Minibinder design against a RES domain-containing protein

Target, a RES domain-containing protein: MYPDIWAACRETAAPGPLKGTLLRLVESQEQVATNRLVDSLEEQAALEAMLEATKPPLPAEGPRHYLLVTPFRYPPLRHGSRFGRRFEPSLFYGSLSLSTLLAEAAFYRFYFWYGMAIPPASALVTRHTVFEAAYRSRRGLRLQEPPFDAFRDALTHPADYRATQQLGTALREAGVQAFEYRSARDEGINVALFTPRALADARPRSQEHWLCETDGAHVRFLGETQTQVHVLPLERFLVEGVLPMPAA

Starting minibinder: SERALVKKFIRRAFRYYRDTGSKIYRRIFISLIAYFFNTDDWERLFKATFEELRALLEEVMNA

This is the structural model for those sequences.
Amino acid sequence: MYPDIWAACRETAAPGPLKGTLLRLVESQEQVATNRLVDSLEEQAALEAMLEATKPPLPAEGPRHYLLVTPFRYPPLRHGSRFGRRFEPSLFYGSLSLSTLLAEAAFYRFYFWYGMAIPPASALVTRHTVFEAAYRSRRGLRLQEPPFDAFRDALTHPADYRATQQLGTALREAGVQAFEYRSARDEGINVALFTPRALADARPRSQEHWLCETDGAHVRFLGETQTQVHVLPLERFLVEGVLPMPAA
Amino acid sequence: SERALVKKFIRRAFRYYRDTGSKIYRRIFISLIAYFFNTDDWERLFKATFEELRALLEEVMNA
Repeated sequence: MYPDIWAACRETAAPGPLKGTLLRLVESQEQVATNRLVDSLEEQAALEAMLEATKPPLPAEGPRHYLLVTPFRYPPLRHGSRFGRRFEPSLFYGSLSLSTLLAEAAFYRFYFWYGMAIPPASALVTRHTVFEAAYRSRRGLRLQEPPFDAFRDALTHPADYRATQQLGTALREAGVQAFEYRSARDEGINVALFTPRALADARPRSQEHWLCETDGAHVRFLGETQTQVHVLPLERFLVEGVLPMPAA
Repeated sequence: SERALVKKFIRRAFRYYRDTGSKIYRRIFISLIAYFFNTDDWERLFKATFEELRALLEEVMNA
């Protein structure tokens, strides 16, 4: 059984001003990706036309910069997300520190690796962008603070999202636009946005190119302005020896 | 032919998705699947597991 966190907290919850700067890690731009799929400029044009014919519509409101809009444009994955059910609009997730961002990203790299029936033969190398974006809302919450902090175990559960998905639905219905919450993958704080209106600026405040190398034992990150490789071992994410596999 | 061209793009997009775990190549693959089958069932396609997407690739290659 999982708790009804909103029912327990709503009488004392006080949605109010929330602002800050988030970090988000995304994959390389789509245009570079499509170049690798074609053998000529004519094929590139054909591929782009096919993709344009199938793109979901842009959100009606909010910034139009692709880094900021894309998380809201596409439906959620099979299991939804921590705070979003699979049939609800997607949330925009970010982290308040690089350490937390990389832990969140590494977990999902391991999730992908161990989600295949036959593991990859060699390490996977991927290209990413880490960007900063400002958020601001008059209807925000901090789930790491009272009254919500009483539910820390459910809020940070490594695999069972039922309580947090129920909370996410209730927060959206109550008109909450953004909230901060403690990461389940690191000691830091994440942020989630229900609406593009919670993004404070039309553009990211900064961007940086990053490389990621994933194998079954480690995820390694290196940013173009960084002097050290960030190494995240699988062991960090195991719970009783098992990699958590979130499910709806 | 357009059919052969779409199949080539689908196969290559899946290969890059398999080899990298890229959400961008996953999205490209799904879009091309939707194009090939002329479907707008985005909920099913975006919620598909890796193995379900592999099965869709096989369906395309045999069509």

Every structure and every verdict on binding here comes from computational prediction, and none from measurement.

1. Arg12→Gln changes a residue in binder helix 1 that lies against target Leu37, hydrogen-bonds to its backbone and forms a salt bridge with target Asp39. The change is predicted to be neutral and is not kept. Gln12 loses both polar interactions and only grazes Leu37, which suggests that these bonds contribute little.

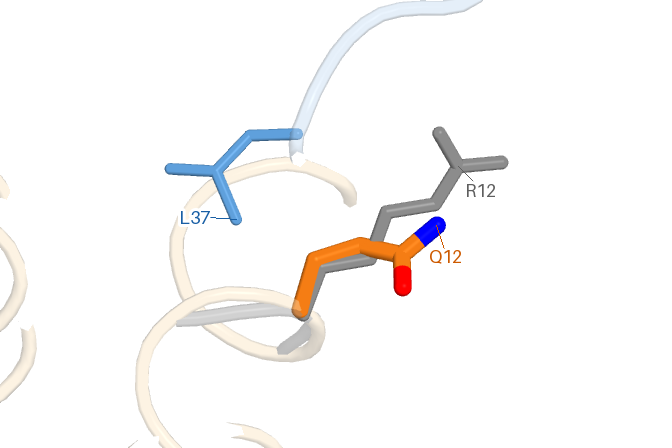
Arg12→Gln near target Leu37, with the old binder laid onto the new pose, the old side chain gray, the new one orange and the target residue blue. Only one of the repeated predictions is pictured each time, with dashes for its possible hydrogen bonds; some don't hold up in repeat predictions, and the text doesn't count them.

2. This candidate combines Arg18→Leu in helix 1 with Glu51→Ala and Glu52→Ile in helix 4. Arg18 brushes target Phe112 and Met116, Glu51 hydrogen-bonds to the backbone of target Ala117, and Glu52 pairs with target Arg78. Predicted binding is about the same, so the starting design stays. Leu18 skims Met116, while Ala51 and Ile52 make no lasting target contact. The polar links from helix 4 appear dispensable.

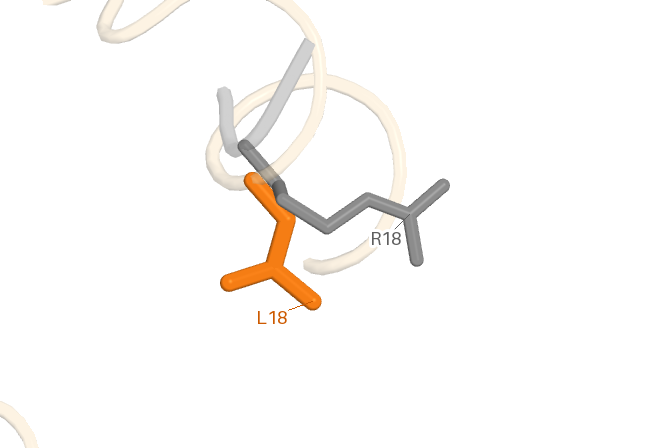
Arg18→Leu, with no target residue close enough to be drawn.

3. Lys8→Arg and Thr20→Ile in helix 1 accompany Gly21→Leu in the following loop. Lys8 forms salt bridges with target Asp39 and Glu43, the Thr20 backbone bonds to target Arg109, and Gly21 lightly contacts target Glu27, Arg109 and Phe112. The candidate ties with the starting design in silico and is set aside. Arg8 keeps only the Glu43 bridge, and Ile20 meets target Thr126. Leu21 takes over the backbone bond to Arg109 and nestles among target Phe112, Trp113, Met116 and Leu124. This added hydrophobic contact may be worth little, or losses elsewhere may cancel it.

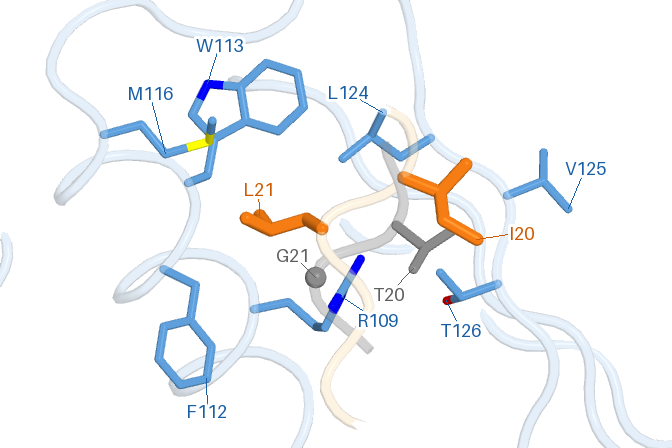
Gly21→Leu and Thr20→Ile with target Arg109, Phe112, Trp113, Met116, Leu124 and Thr126.

4. Ala34→Leu in helix 2 comes with Phe46→Met and Lys47→Gln in helix 3. Ala34 has no persistent target contact, and Phe46 rests on target Tyr74 and Pro75. Lys47 lies along target Leu77, Arg78 and Arg86, hydrogen-bonding to the Arg86 backbone. The candidate outperforms the start by a wide margin in silico and becomes the best design so far. Leu34 grazes target Thr54, Met46 retains Pro75, and Gln47 retains both arginines and the backbone bond. Elsewhere, binder Ser31 and Trp42 gain hydrogen bonds to Thr54, and binder Tyr35 reaches target Ala53. Removing a positive charge beside two arginines plausibly helps, as may closer seating around Thr54, but no single change can take the credit.

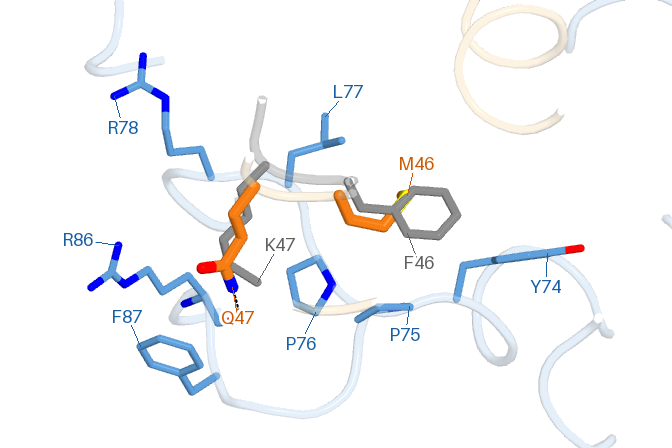
Lys47→Gln and Phe46→Met with target Tyr74, Pro75, Leu77, Arg78 and Arg86.

5. Tyr16→Asp, Tyr25→Arg and Met46→Arg alter helices 1, 2 and 3, respectively. Tyr16 leans on target Arg36 and Leu37, Tyr25 covers target Ala33 and Leu37 while bonding to the Ala33 backbone, and Met46 touches target Pro75. Together the changes are predicted to impair binding, and they are dropped. Asp16 keeps only faint contacts, and Arg25 puts a positive charge near Arg36. Arg46 gains hydrogen bonds to the target backbone at Pro76, Arg78 and Arg86, but lost aromatic packing and charge repulsion probably outweigh them.

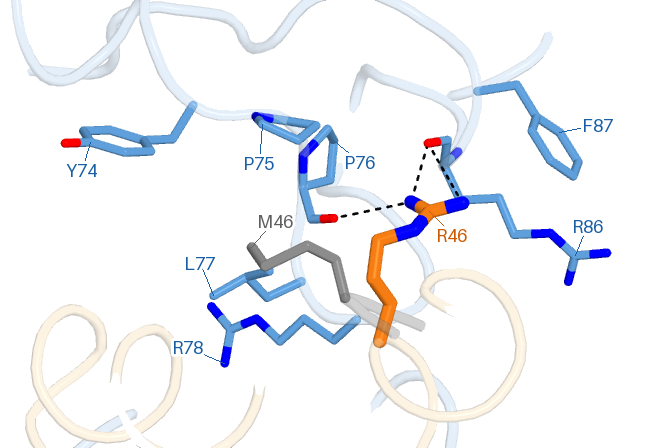
Met46→Arg with target Pro75, Pro76, Arg78 and Arg86.

6. Tyr25→Val and Tyr35→Phe in helix 2 join Glu43→Asp in binder helix 3. Tyr25 engages target Ala33 and Leu37, Tyr35 sits on target Met50, Ala53 and Thr54, and binder Glu43 meets target Pro75. This candidate underperforms the best design so far in silico. Phe35 preserves the tyrosine's contacts, whereas Val25 loses the hydrogen bond and hardly reaches Ala33, and Asp43 only skims Pro75. The two shortened side chains are the likelier causes.

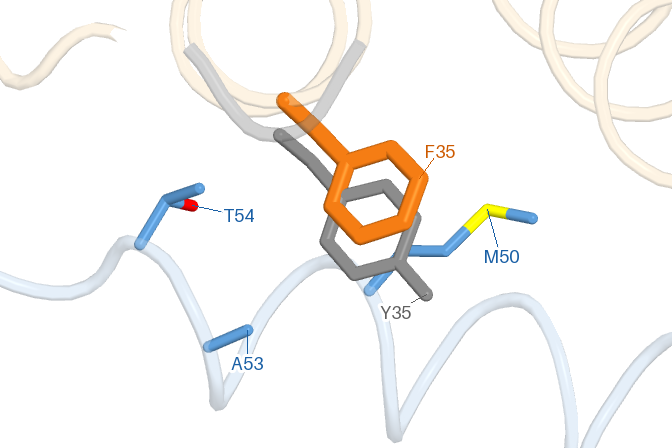
Tyr35→Phe with target Met50, Ala53 and Thr54.

7. Arg18→Met in helix 1 is combined with Tyr25→Phe and Arg27→Tyr in helix 2. Arg18 brushes target Phe112 and Met116, Tyr25 bonds to the backbone of target Ala33, and Arg27 lies against target Tyr74. The candidate is predicted to bind more weakly and is discarded. Met18 remains peripheral. Phe25 still covers target Ala33 and Leu37 but has no hydroxyl for the hydrogen bond, and Tyr27 loses touch with the target. Either loss could account for the decline.

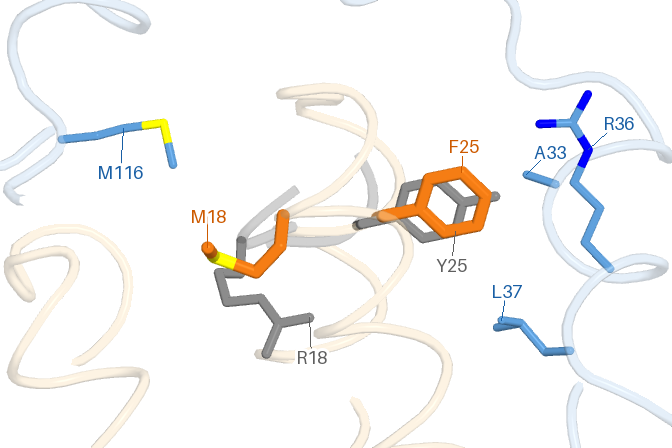
Tyr25→Phe and Arg18→Met with target Ala33, Arg36, Leu37 and Met116.

8. Lys8→Gly and Tyr16→Val in helix 1 accompany Gln47→Phe in helix 3. Lys8 pairs with target Asp39 and Glu43, Tyr16 contacts target Arg36 and Leu37, and Gln47 lies by target Arg78 and Arg86, bonding to the latter's backbone. The set is predicted to be strongly deleterious. Gly8 loses the salt bridges, and Val16 keeps only Arg36. Phe47 spreads across target Leu77, Arg78, Arg86 and Phe87 but cannot make the backbone bond. Any of these losses may contribute, as may glycine's tendency to destabilize a helix.

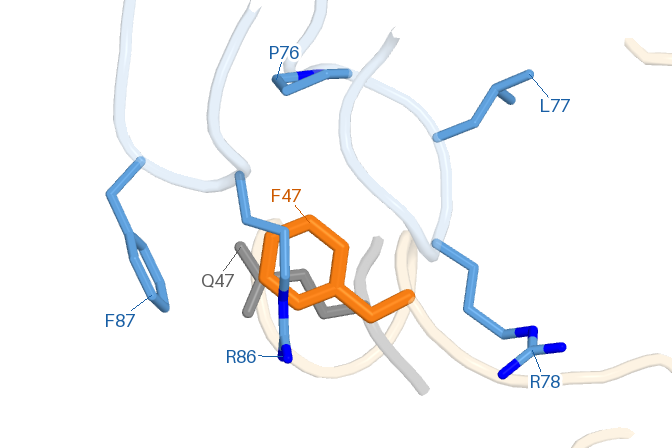
Gln47→Phe with target Leu77, Arg78, Arg86 and Phe87.

9. Gln47→Asn, alone, removes one methylene from the helix 3 side chain that touches target Arg78 and Arg86 and bonds to the Arg86 backbone. It is predicted to impair binding greatly, so Gln47 stays. Asn47 still contacts both arginines and hydrogen-bonds to Arg86, but no longer to its backbone. Since the amide group is unchanged, the reach needed for that particular bond seems to be what matters.

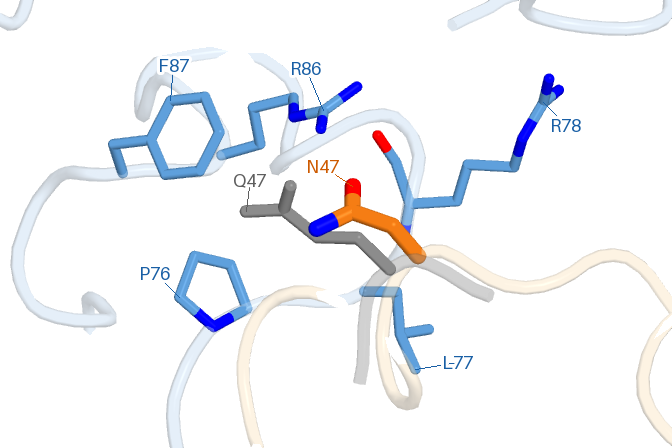
Gln47→Asn with target Arg78, Arg86 and their neighbours.

10. Thr20→Ala, Ser31→Phe and Trp42→Ser fall in helices 1, 2 and 3. The Thr20 backbone bonds to target Arg109, and Ser31 bonds to target Thr54. Trp42 bonds to the Thr54 backbone and fits among target Thr54, Pro56, Tyr74 and Pro75. In silico, the candidate underperforms the best design so far by a large margin. Ala20 keeps its bond, and Phe31 touches target Thr54, Lys55, Pro56 and Tyr74, but Ser42 has no stable contact. The new ring apparently cannot replace the tryptophan's packing and the hydrogen bonds to Thr54.

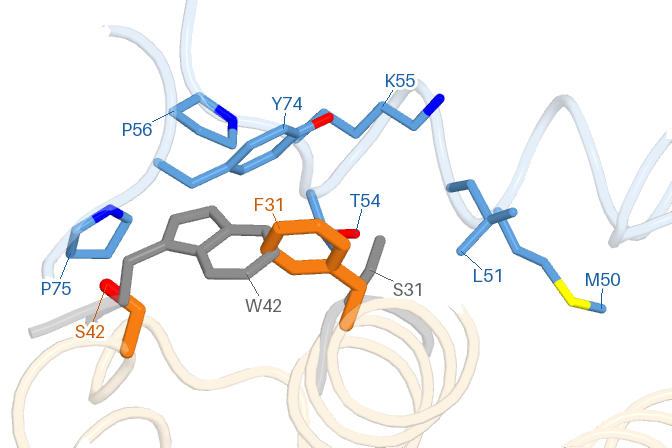
Ser31→Phe and Trp42→Ser with target Thr54, Lys55, Pro56, Tyr74 and Pro75.

11. Asp19→Gln in helix 1 joins Glu43→Ala and Gln47→Met in binder helix 3. Asp19 grazes target Leu124, Glu43 rests on target Pro75, and Gln47 bonds to the backbone of target Arg86. Weaker binding is predicted, and none of the changes is kept. Gln19 remains marginal, and Ala43 largely loses Pro75. Met47 contacts target Arg78, Arg86 and Phe87 without the hydrogen bond. Hydrophobic contact may be a poor substitute for that bond, though the loss at position 43 could also matter.

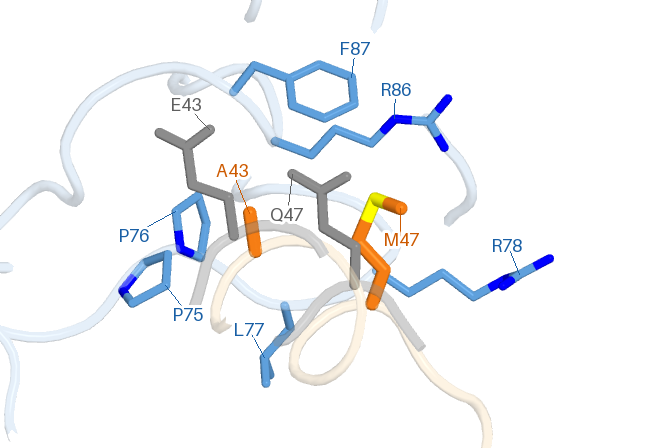
Gln47→Met and Glu43→Ala with target Pro75, Arg78, Arg86 and Phe87.

12. Ile24→Pro changes a residue near the start of helix 2 that touches target Glu27 and Ser28 and hydrogen-bonds through its own backbone to Glu27. The change is predicted to be deleterious and is dropped. Pro24 still touches Glu27 but has no backbone NH to donate, and binder Ser22 also loses its bond to that glutamate. Disturbing this site probably costs more than a new salt bridge between binder Arg27 and target Glu30 returns.

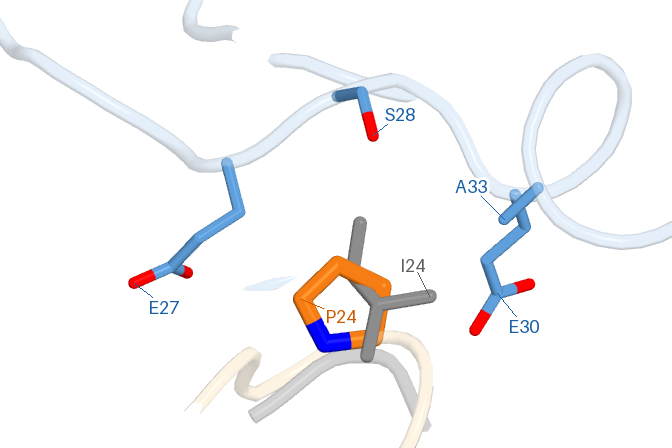
Ile24→Pro with target Glu27, Ser28, Glu30 and Ala33.

13. Lys23→Glu reverses the charge of the first residue of helix 2, whose backbone bonds to target Glu27. The candidate underperforms in silico, leaving Lys23 in place. The backbone bond survives, so the contacts do not explain the result. Repulsion between the new carboxylate and Glu27 is one possibility.

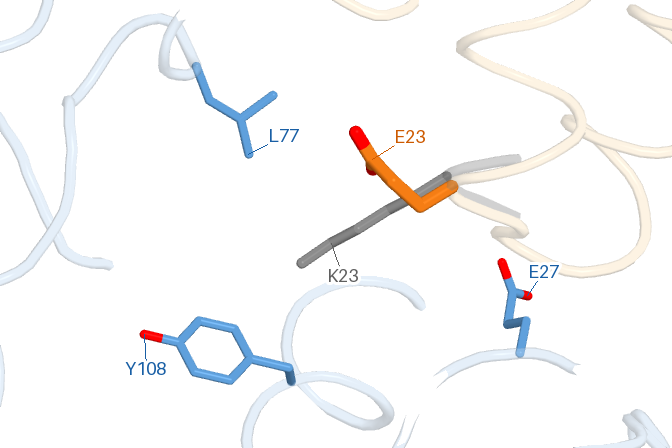
Lys23→Glu with target Glu27, Leu77 and Tyr108.

14. Ile24→Leu moves the branch point of the helix 2 side chain that lies against target Glu27 and Ser28. The candidate is predicted to bind more tightly and becomes the best design so far. Leu24 keeps the backbone bond and packing with Glu27, and touches target Ala33 in place of Ser28. Its shape may fit this surface better, and leucine also favors a helix more than isoleucine does.

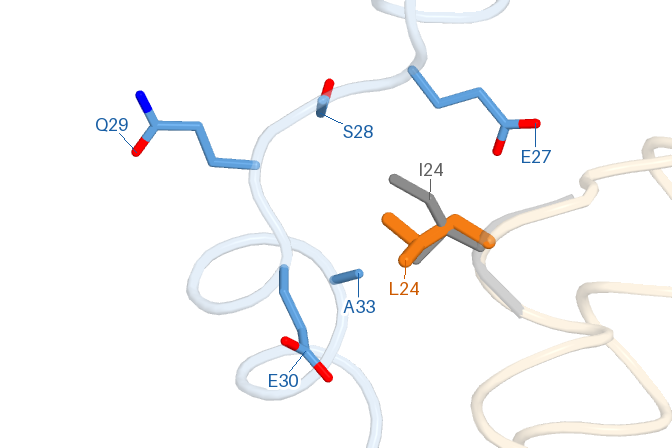
Ile24→Leu with target Glu27, Ser28, Gln29, Glu30 and Ala33.

15. Tyr16→Leu replaces the helix 1 ring that rests on target Arg36 and Leu37. The predicted effect is neutral, and Tyr16 is retained. Leu16 holds only Arg36, while binder Ala13 now meets Leu37, perhaps compensating. An aromatic ring does not seem essential here.

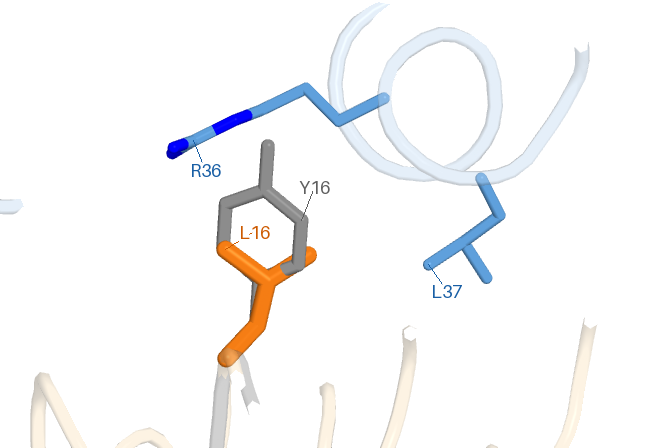
Tyr16→Leu with target Arg36 and Leu37.

16. Gln47→Glu puts a carboxylate in place of the helix 3 amide that sits by target Arg78 and Arg86 and bonds to the Arg86 backbone. Binding is predicted to be far weaker, so the change is discarded. Glu47 touches Arg78 and forms a salt bridge with Arg86, but the backbone bond disappears, as does the contact of binder Glu43 with target Phe87. Glutamate has the length of glutamine but cannot donate to a backbone carbonyl, suggesting that a donor matters more here than complementary charge.

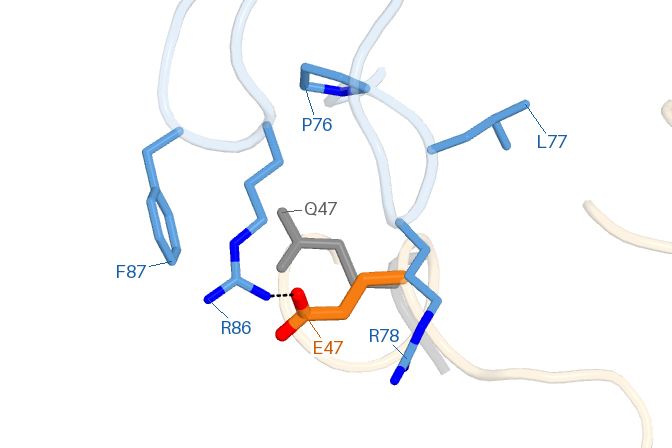
Gln47→Glu with target Arg78, Arg86 and Phe87.

17. Tyr16→Phe removes the hydroxyl from the helix 1 ring beside target Arg36 and Leu37. The candidate roughly matches the best design so far in silico and is not adopted. Phe16 keeps both contacts, so the hydroxyl appears unnecessary. The backbones of binder Lys23 and Leu24 lose their bonds to target Glu27 without evident cost, which hints that proline's penalty at position 24 involves more than a missing backbone bond.

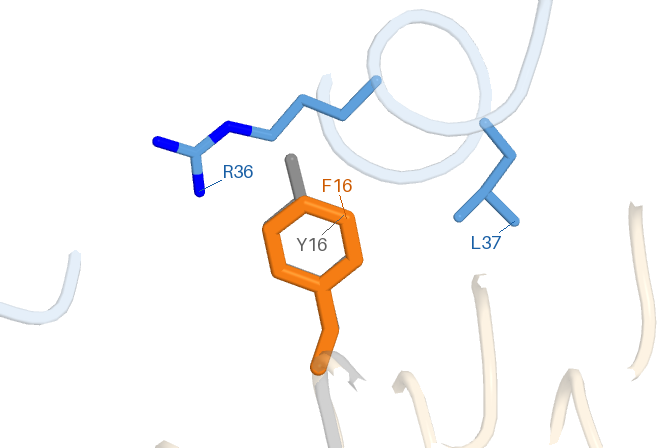
Tyr16→Phe with target Arg36 and Leu37.

18. Lys23→Met removes the charge at the start of helix 2, where the lysine engages target Glu27 only through a backbone bond. The change is predicted to improve binding and is carried forward. Met23 keeps that bond and adds contact with target Leu77, while binder Gln47 gains a further hydrogen bond to target Arg86. A flexible nonpolar side chain probably suits the space near Leu77 better than either lysine or glutamate.

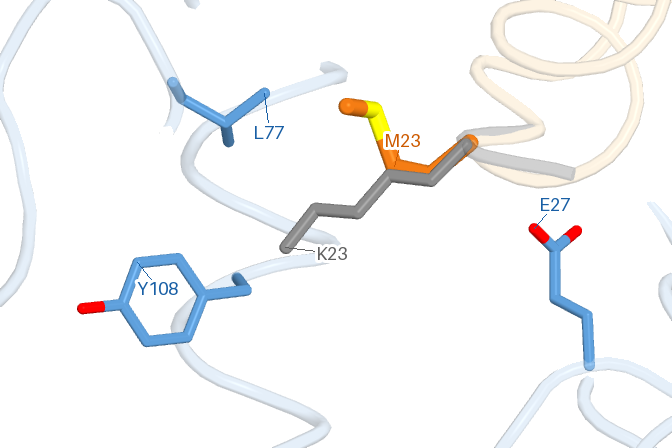
Lys23→Met with target Glu27, Leu77 and Tyr108.

Candidate 18 is the best design overall, carrying Lys23→Met, Ile24→Leu, Ala34→Leu, Phe46→Met and Lys47→Gln. It far outperforms the starting design in silico, and its interface is predicted with confidence.

Final minibinder: SERALVKKFIRRAFRYYRDTGSMLYRRIFISLILYFFNTDDWERLMQATFEELRALLEEVMNA

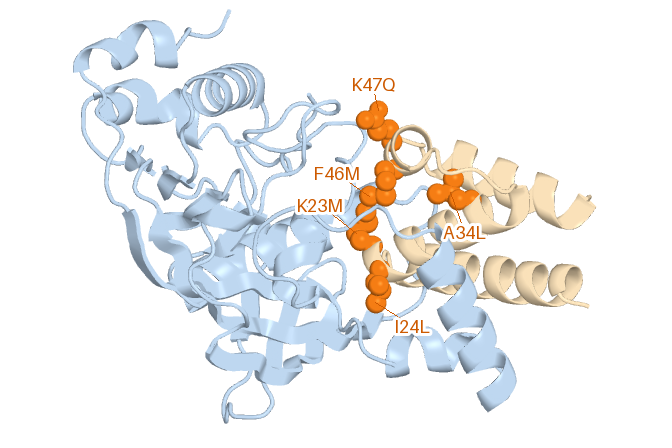
The whole final complex, with the target pale blue, the binder pale orange and the side chains that differ from the start as orange spheres.

Against this target, the predictions most clearly favor glutamine at binder position 47, apparently as an uncharged donor long enough to reach the backbone of target Arg86. At the start of helix 2 they favor nonpolar, helix-forming side chains: Met23 beside target Leu77 and Leu24 beside target Glu27. They also favor keeping Tyr25 against target Ala33 and Leu37, and the small polar Ser31 and large aromatic Trp42 bonded to target Thr54, although that evidence comes from combined changes. Binder Phe9, Ile28, Leu32 and Tyr35 cover the target's hydrophobic surface around Leu47, Met50 and Leu51 in the model, but no candidate isolates their contribution.

Binder position 16 accepts tyrosine, phenylalanine or leucine, and the charged residues at 12, 18, 51 and 52 appear replaceable. The predictions disfavor asparagine or glutamate at 47, proline at 24 and a negative charge at 23. With less certainty, they also disfavor nonpolar side chains at 47 and replacement of Tyr25 or Trp42. An extra salt bridge or broader hydrophobic contact does not by itself raise predicted affinity, particularly when it displaces a side-chain hydrogen bond to the target's backbone.